# A nanobody against the ribosomal silencing factor RsfS

The surface of bacterial RsfS that this nanobody covers has three parts: an exposed loop, one face of a β-sheet, and a short helical stretch bearing leucine and tryptophan side chains. The nanobody meets them with its three variable loops, CDR1 to CDR3, and part of its framework.

Target sequence: MTDKLTLTPLERALQCARFALDKKALDVKVLEIGRISSIADYLVLATGRSDKQAQAIADSVKKGLKKYGKVIDMEGLREGNWIVIDYGDVIVHIFREELRSYYDLDGLWSAAGQVAIPAEYLWEGKEGGGE

Starting nanobody: QVQLQESGGGLVQAGGSLRLSCAASGSIFGDNIAGWYRQAPGKEREFVAAILSDGDTNYADSVKGRFTISRDNAKNTVYLQMNSLKPEDTAVYYCAVLVDQRIPSVYWGQGTQVTVSS

Folding the sequences together gives this model.
């Protein structure tokens, strides 16, 4: 069996989004930031309704990406308010719902290019709507 | 440690203009995202405008065509030009900087009051 052990930055970002959505993350976005950031190629934004769901989303992303490489750094997991998962080329931000709108990082990043998330990853509105 | 200081607020009649400035205590704006937010009494803080490190900008729908964000890296200052002001624009205006680093930091100014009289 041949495992794919290397993802492109885009593939990694989309897998992060997929695993966040597997835990019913809200307001998931993939932003192409490489032209305006020297730190990463993509941001993945996700929201949990509670600190517990934010932690579950972070766990899902971490577990789902495990076979492709190690997390470089992770912050905020204990509190579950604003969790950051650093994969180098992709940085994942998971917010508790109240903090997503309070900081409004979408506004600050909004001129960056947004990547379409495959419809099969989406959980909201699946029945009758998303095809 | 970054310190942000807004200035340029005040009282203006509807239809008037103001220019807000946000000065930083260090060279922080050139590689980072800067923005303006506002908070009216009894309301949540809301996004107004952002300028990215490459100069691209974005605006809330309520201010498009009336407000312009700009940056002067030599002066380490970000501006918000506000034209055609309406009473609904009355708020405390805050400068914000999102530092582009692996674990980002967001810094906020103290705010400057803008009051638009009818």
């Amino acid at each position: 069996m041949t495992d794919k052990l290397t993802l492109t930055p885009l593939e990694r970002a989309l897998q992060c989004a997929r695993f966040a959505l597997d835990k019913k993350a809200l307001d998931v976005k993939v932003l192409e930031i490489g032209r305006i950031s020297s730190i990463a190629d993509y941001l993945v934004l996700a929201t949990g309704r509670s600190d517990k769901q934010a932690q579950a989303i972070a766990d899902s992303v971490k577990k789902g990406l495990k076979k492709y490489g190690k997390v470089i750094d992770m912050e905020g997991l204990r509190e579950g308010n604003w969790i950051v998962i650093d994969y180098g080329d992709v940085i994942v931000h998971i917010f508790r719902e109240e903090l997503r709108s309070y900081y409004d990082l979408d506004g600050l990043w909004s001129a960056a290019g947004q990547v379409a998330i495959p419809a099969e990853y989406l959980w909201e509105g699946k029945e009758g709507g998303g095809e | 440690q970054v310190q942000l200081q807004e200035s340029g607020g005040g009282l203006v009649q509807a239809g008037g203009s103001l220019r807000l400035s946000c000065a930083a205590s260090g060279s922080i704006f050139g590689d980072n995202i800067a923005g303006w937010y506002r908070q009216a009494p009894g309301k949540e803080r809301e996004f107004v405008a952002a300028i990215l490190s490459d100069g691209d900008t974005n605006y809330a729908d309520s201010v498009k065509g009336r407000f312009t964000i700009s940056r002067d890296n030599a002066k380490n200052t970000v501006y918000l030009q506000m034209n055609s002001l309406k009473p609904e624009d009355t708020a405390v205006y805050y400068c914000a900087v999102l530092v582009d680093q692996r674990i980002p930091s967001v810094y906020w100014g103290q705010g400057t009051q803008v009051t638009v009289s009818s």

All structures and binding effects here are inferred by computation, not observed. Residues are numbered sequentially along each chain, without an antibody scheme. Each mutant is built on, and compared with, the best design so far, called the baseline.

## CDR3 and the margins of the sheet

The first mutant changes nanobody aspartate 100 to tyrosine and proline 104 to serine, both in CDR3. Asp100 hydrogen-bonds to target Ser37, and Pro104 rests against target His93. The pair probably impairs binding. The mutant cannot be placed reliably on RsfS, so its contacts are unknown, though losing proline's ring may loosen CDR3.

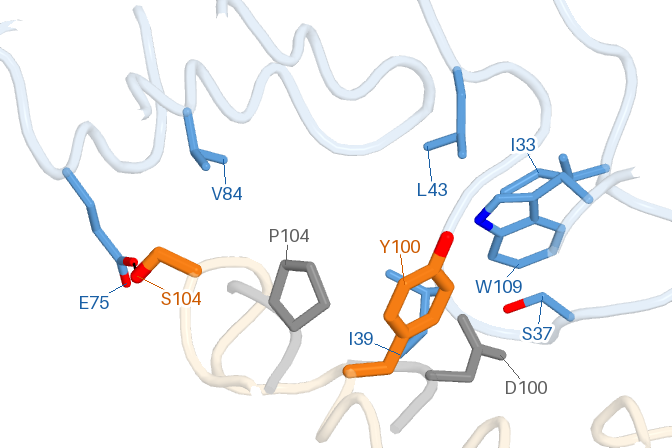
Aspartate 100 to tyrosine and proline 104 to serine near target Ser37, Glu75 and Val84, with old side chains gray, new ones orange and target residues blue. Here and below, any dashes link polar atoms that lie close in one sampled model; the text goes by what most predictions agree on, which may be fewer bonds.

Next come alanine 50 to tryptophan in CDR2 and arginine 102 to isoleucine in CDR3. Ala50 touches target Leu108, while Arg102 lies against target Ile39, forms a salt bridge with Asp86 and hydrogen-bonds to the Gly88 backbone. This mutant looks like a worse binder than the baseline. Again no dependable complex emerges. Tryptophan may crowd the helix, and isoleucine cannot supply arginine's polar bonds.

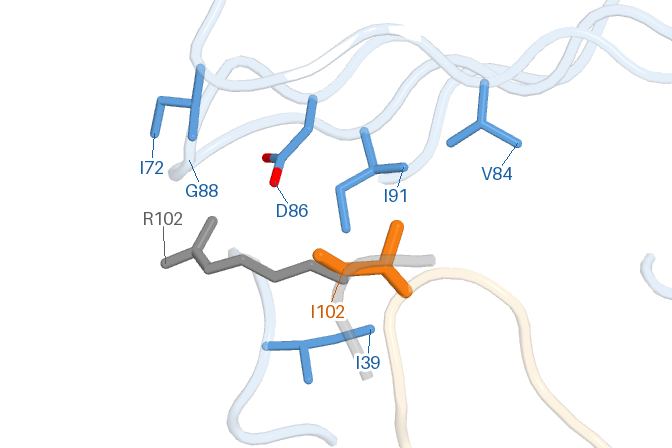
Arginine 102 to isoleucine, with target Ile39, Asp86 and Gly88.

## The helix and the exposed loop

Isoleucine 33 to methionine in CDR1 is paired with asparagine 58 to alanine in CDR2. Ile33 sits on target Leu108 and Trp109, and Asn58 hydrogen-bonds to target Ser110. The predicted outcome for engagement of RsfS is essentially no change, so the baseline stays. Met33 covers the same residues, while Ala58 gives up the hydrogen bond but touches target Ser110 and Ala111. That bond may be dispensable, or offset by a new one from nanobody Asp100 to the target Ser38 backbone.

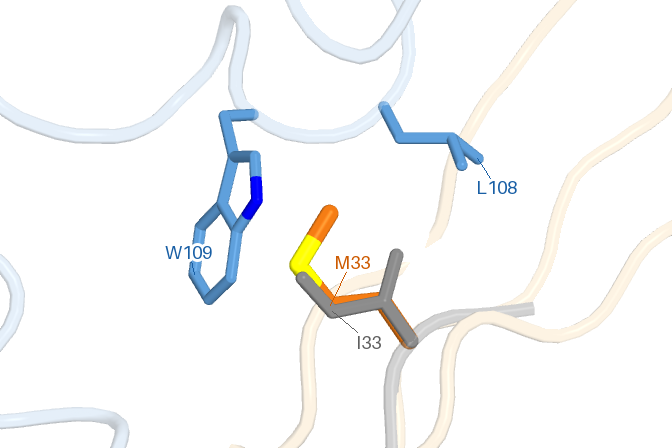
Isoleucine 33 to methionine, beside target Leu108 and Trp109.

Another mutant combines alanine 34 to valine in CDR1 with serine 53 to methionine in CDR2. Ala34 only grazes target Leu108, and Ser53 hydrogen-bonds to the target Ile36 backbone. Carrying both, the nanobody probably binds about as well as the baseline, and neither is kept. Val34 remains peripheral, while Met53 lies against target Ser37 and Trp109, perhaps trading a hydrogen bond for packing of similar worth.

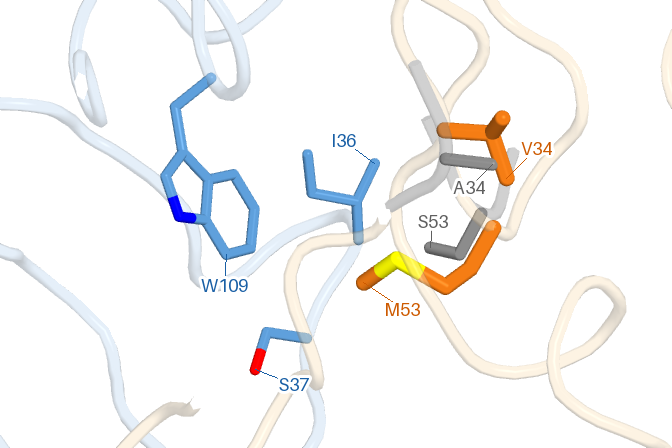
Serine 53 to methionine and alanine 34 to valine, with target Ile36, Ser37 and Trp109.

Leucine 52 to methionine in CDR2 comes with isoleucine 103 to aspartate in CDR3. Leu52 contacts target Ile36 and Ala111, and Ile103 contacts target Glu75 and Val84. Calculations indicate that the pair is roughly neutral toward complex formation, leaving the baseline in place. Met52 also reaches target Trp109 and Ala112, whereas Asp103 merely brushes target Trp82, and hydrogen bonds rearrange elsewhere. Gains and losses may cancel.

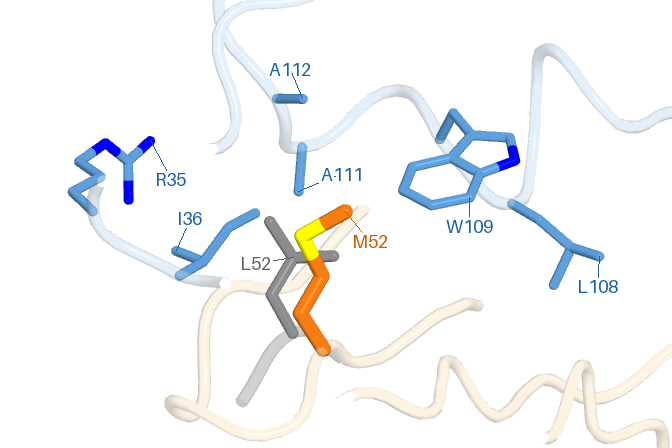
Leucine 52 to methionine, among target Ile36, Trp109, Ala111 and Ala112.

Within CDR2, alanine 50 to aspartate accompanies aspartate 56 to tryptophan. Ala50 faces target Leu108, and Asp56 forms a salt bridge with target Arg35. Versus the baseline, this mutant is probably the weaker binder. Its position on the target is uncertain, but putting a charge against leucine and removing a salt bridge are both plausible costs.

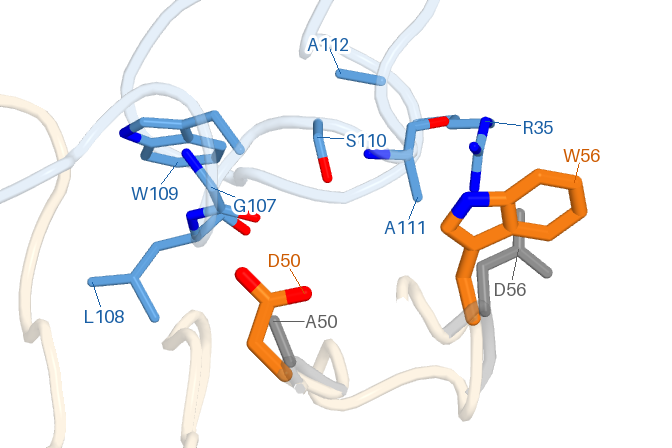
Alanine 50 to aspartate and aspartate 56 to tryptophan, laid onto the earlier design's pose near target Arg35 and Leu108.

The next mutations are aspartate 54 to asparagine in CDR2 and glutamine 101 to valine in CDR3. Asp54 pairs with the charge of target Arg35 and touches Ile36, while Gln101 scarcely reaches target Ile39. Together they probably improve binding, and this mutant becomes the baseline. Asn54 hydrogen-bonds to the Arg35 backbone. Val101 meets target Trp109, and its backbone bonds to target His93. Nanobody Asp31 gains a hydrogen bond to target Ser38, although Asp100 leaves target Ser37 and Arg102 loses its salt bridge. A compact nonpolar side chain may seat CDR3 better, but the two mutations cannot be judged separately.

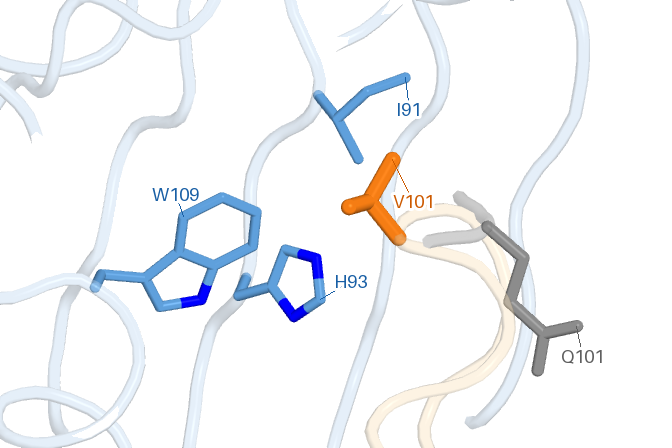
Glutamine 101 to valine near target Ile91, His93 and Trp109, with the old nanobody laid onto the new pose.

On this baseline, isoleucine 33 to proline in CDR1 joins serine 105 to lysine in CDR3. Ile33 lies on target Leu108 and Trp109, and Ser105 skims target Trp82. The mutant looks like a far better binder than the baseline, and both mutations are carried forward. The new residues keep the same neighbours, so their own contacts do not explain the gain. Elsewhere, framework Tyr37 adds a hydrogen bond to target Asp104, framework Arg45 bonds to the target Tyr102 backbone, and nanobody Leu52 reaches Trp109, while some framework packing is lost. Proline may stiffen CDR1 in a favorable shape, though lysine could also contribute.

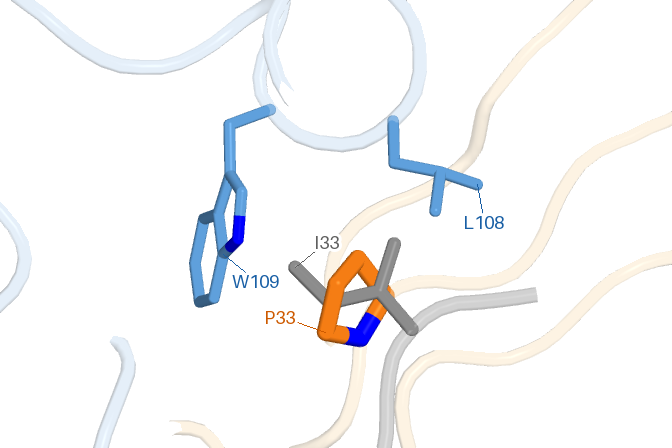
Isoleucine 33 to proline, beside target Leu108 and Trp109.

## The rim of the interface

Threonine 57 to tyrosine in CDR2 is combined with arginine 102 to tryptophan in CDR3. Thr57 has only glancing contact with target Ala111, while Arg102 lies against target Ile39 and Asp86. The predicted outcome for engagement of RsfS is a large loss. Tyr57 stays marginal, Trp102 moves to target Asp73 and Ile91, and the newly gained framework hydrogen bonds disappear, although nanobody Arg45 finds a salt bridge with target Asp104. As in the isoleucine mutant, removing a positive charge near Asp86 may be costly.

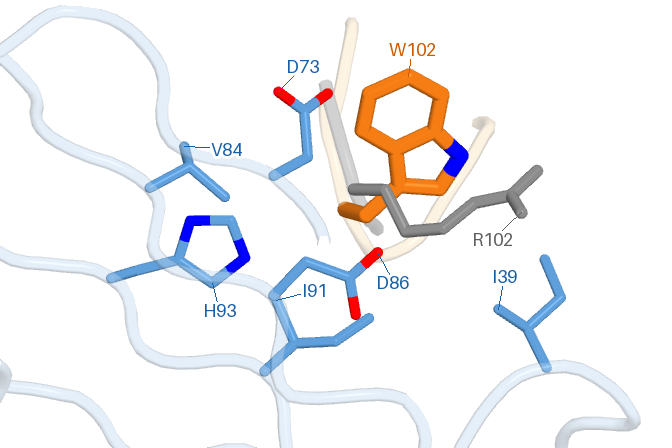
Arginine 102 to tryptophan, with target Ile39, Asp73, Asp86 and Ile91.

In CDR2, asparagine 54 to leucine comes with aspartate 56 to asparagine. In the current baseline, Asn54 touches target Ile36 and Asp56 just reaches target Ala111. Carrying these mutations, the nanobody is probably a much weaker binder. Leu54 still touches Ile36 and Asn56 stays at the edge, so local contacts explain little. Nanobody Tyr37 loses a bond to target Asp104 and Val106 leaves target Leu108, suggesting a shift that the restored polar bonds of Arg102 do not repay.

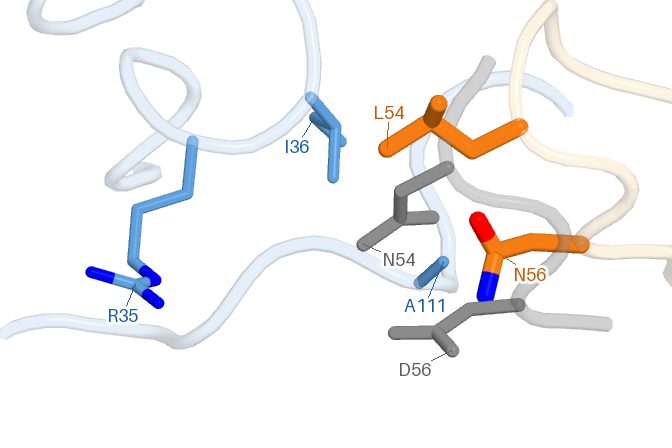
Asparagine 54 to leucine and aspartate 56 to asparagine, near target Arg35, Ile36 and Ala111.

## Around target Trp109

The next mutant carries threonine 57 to serine in CDR2 and leucine 98 to glutamine in CDR3. Thr57 grazes target Ala111, and Leu98 rests on target Leu105 and Trp109. Calculations indicate that the pair favors complex formation, and it enters the baseline. Ser57 remains peripheral, while Gln98 keeps the Leu105 contact and hydrogen-bonds to Trp109. Tryptophan is largely nonpolar, but its ring NH can donate a bond to an amide oxygen. This is a likely source of the gain, though the serine's share is untested.

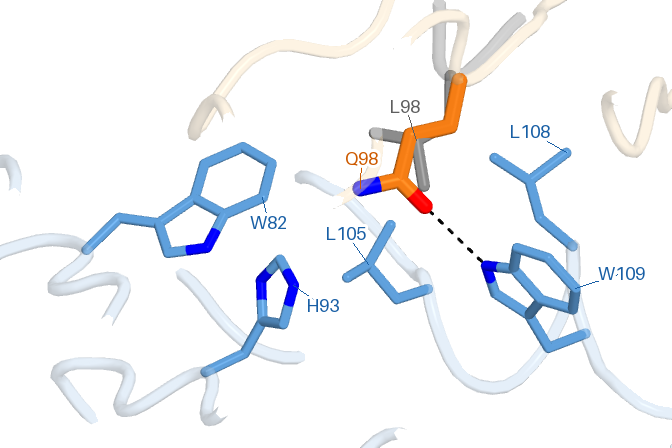
Leucine 98 to glutamine, with target Leu105, Leu108 and Trp109.

Leucine 52 to phenylalanine in CDR2 is then paired with arginine 102 to leucine in CDR3. Leu52 sits among target Ile36, Trp109, Ala111 and Ala112, and Arg102 against target Ile39, Asp86 and Ile91. Versus the baseline, this mutant is probably the weaker binder by far. Both replacements keep those neighbours, but nanobody Val101 loses target Leu43 and Pro104 loses target Glu75. A rigid ring may fit less well than leucine or flexible methionine at position 52, and Leu102 offers Asp86 no complementary charge.

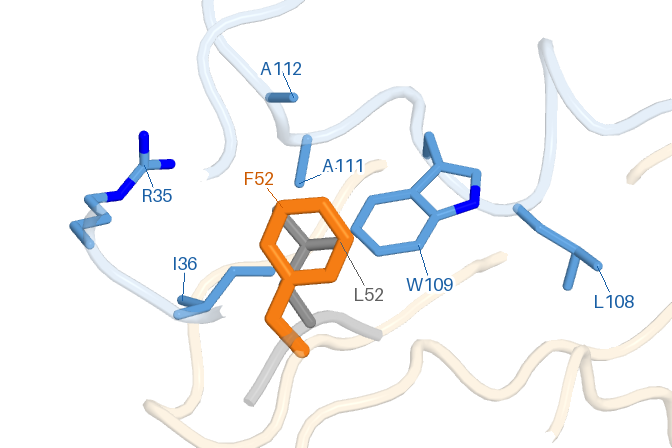
Leucine 52 to phenylalanine, among target Ile36, Trp109, Ala111 and Ala112.

Asparagine 54 to aspartate, a reversion in CDR2, accompanies valine 101 to glycine in CDR3. Asn54 touches target Ile36, while Val101 nestles against target Ile39, Leu43 and Trp109. The pair probably impairs binding. Asp54 keeps its contact, and Gly101 retains the backbone bond to target His93 but none of valine's packing. Emptying that hydrophobic space is a likely cost, to which the restored charge may add.

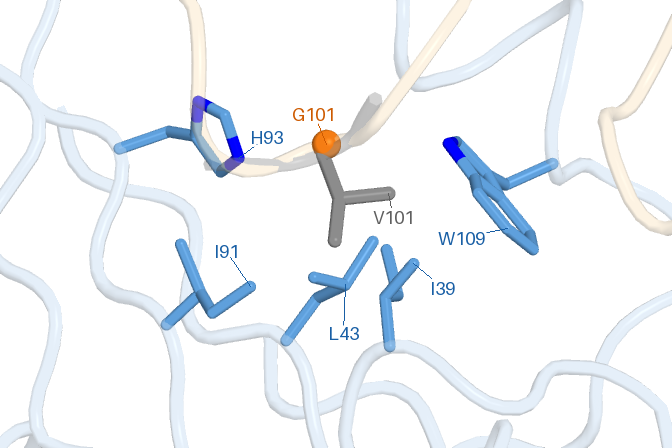
Valine 101 to glycine, with target Ile39, Leu43, His93 and Trp109.

Aspartate 31 to glutamine in CDR1 is tried with leucine 52 to phenylalanine. Asp31 hydrogen-bonds to target Ser38, and Leu52 lies between the exposed loop and the end of the helix. This mutant looks like a worse binder than the baseline. Gln31 loses the bond, Phe52 keeps leucine's neighbours, and framework Tyr37 gains a bond to the target Leu108 backbone. Both Phe52 mutants fare poorly, which casts suspicion on the ring, although neither isolates it.

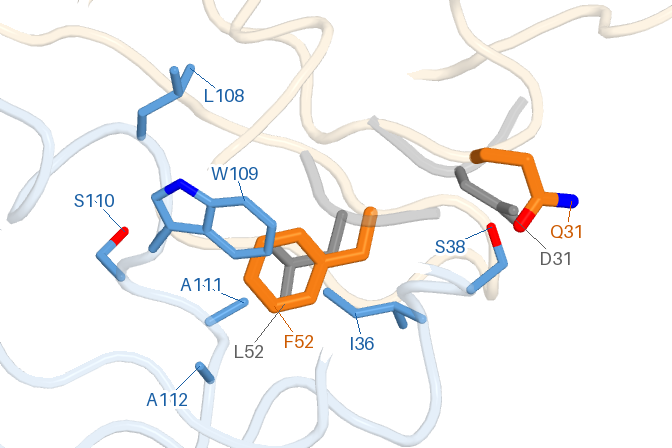
Leucine 52 to phenylalanine and aspartate 31 to glutamine, near target Ile36, Ser38 and Trp109.

Alanine 50 to glutamine in CDR2 joins valine 101 to tyrosine in CDR3. Ala50 abuts target Leu108, and Val101 contacts target Ile39, Leu43 and Trp109. The predicted outcome for engagement of RsfS is a steep loss. Gln50 still meets Leu108, and Tyr101 keeps the backbone bond to target His93 but loses Leu43. Either side chain may be too large for its place.

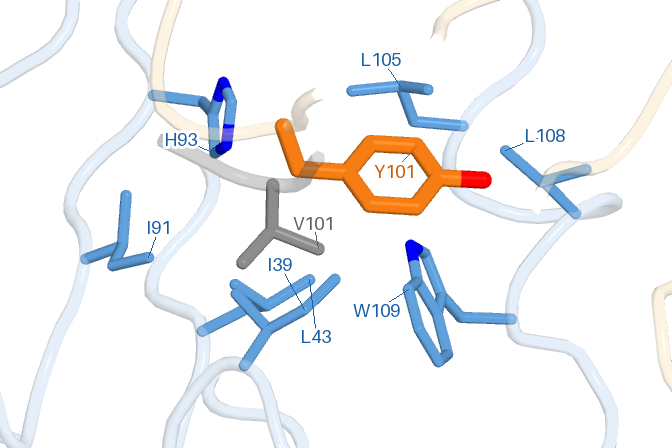
Valine 101 to tyrosine, with target Ile39, Leu43, His93 and Trp109.

## The interface as a whole

The best design is the baseline established by the Ser57 and Gln98 mutant. It carries isoleucine 33 to proline, aspartate 54 to asparagine, threonine 57 to serine, leucine 98 to glutamine, glutamine 101 to valine and serine 105 to lysine. It is predicted to bind far better than the starting nanobody, through a confidently modelled interface.

Final nanobody: QVQLQESGGGLVQAGGSLRLSCAASGSIFGDNPAGWYRQAPGKEREFVAAILSNGDSNYADSVKGRFTISRDNAKNTVYLQMNSLKPEDTAVYYCAVQVDVRIPKVYWGQGTQVTVSS

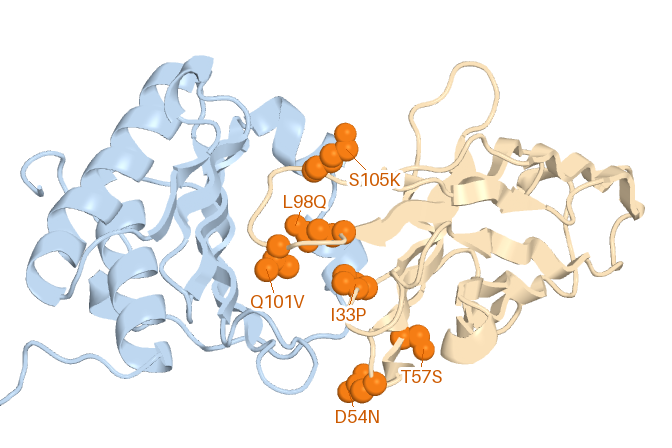
The whole final complex, with RsfS pale blue, the nanobody pale orange and side chains that differ from the start as orange spheres.

The predictions favor compact nonpolar side chains around target Leu108 and Trp109: proline at nanobody position 33, alanine at 50, leucine at 52 and valine at 101, which also reaches target Ile39 and Leu43. They favor well-placed hydrogen bonds around this core, from nanobody Gln98 to target Trp109, Asp31 to target Ser38, Tyr37 to target Asp104 and Arg45 to the target Tyr102 backbone. They also favor asparagine at position 54 and arginine at 102, near target Asp86.

The changes to avoid appear to be enlarging Ala50, putting phenylalanine at 52, emptying or overfilling position 101, and making position 102 hydrophobic. Because every mutation comes with a partner, each preference is an inference, but together the predictions favor a close fit and suitable polar partners over added bulk.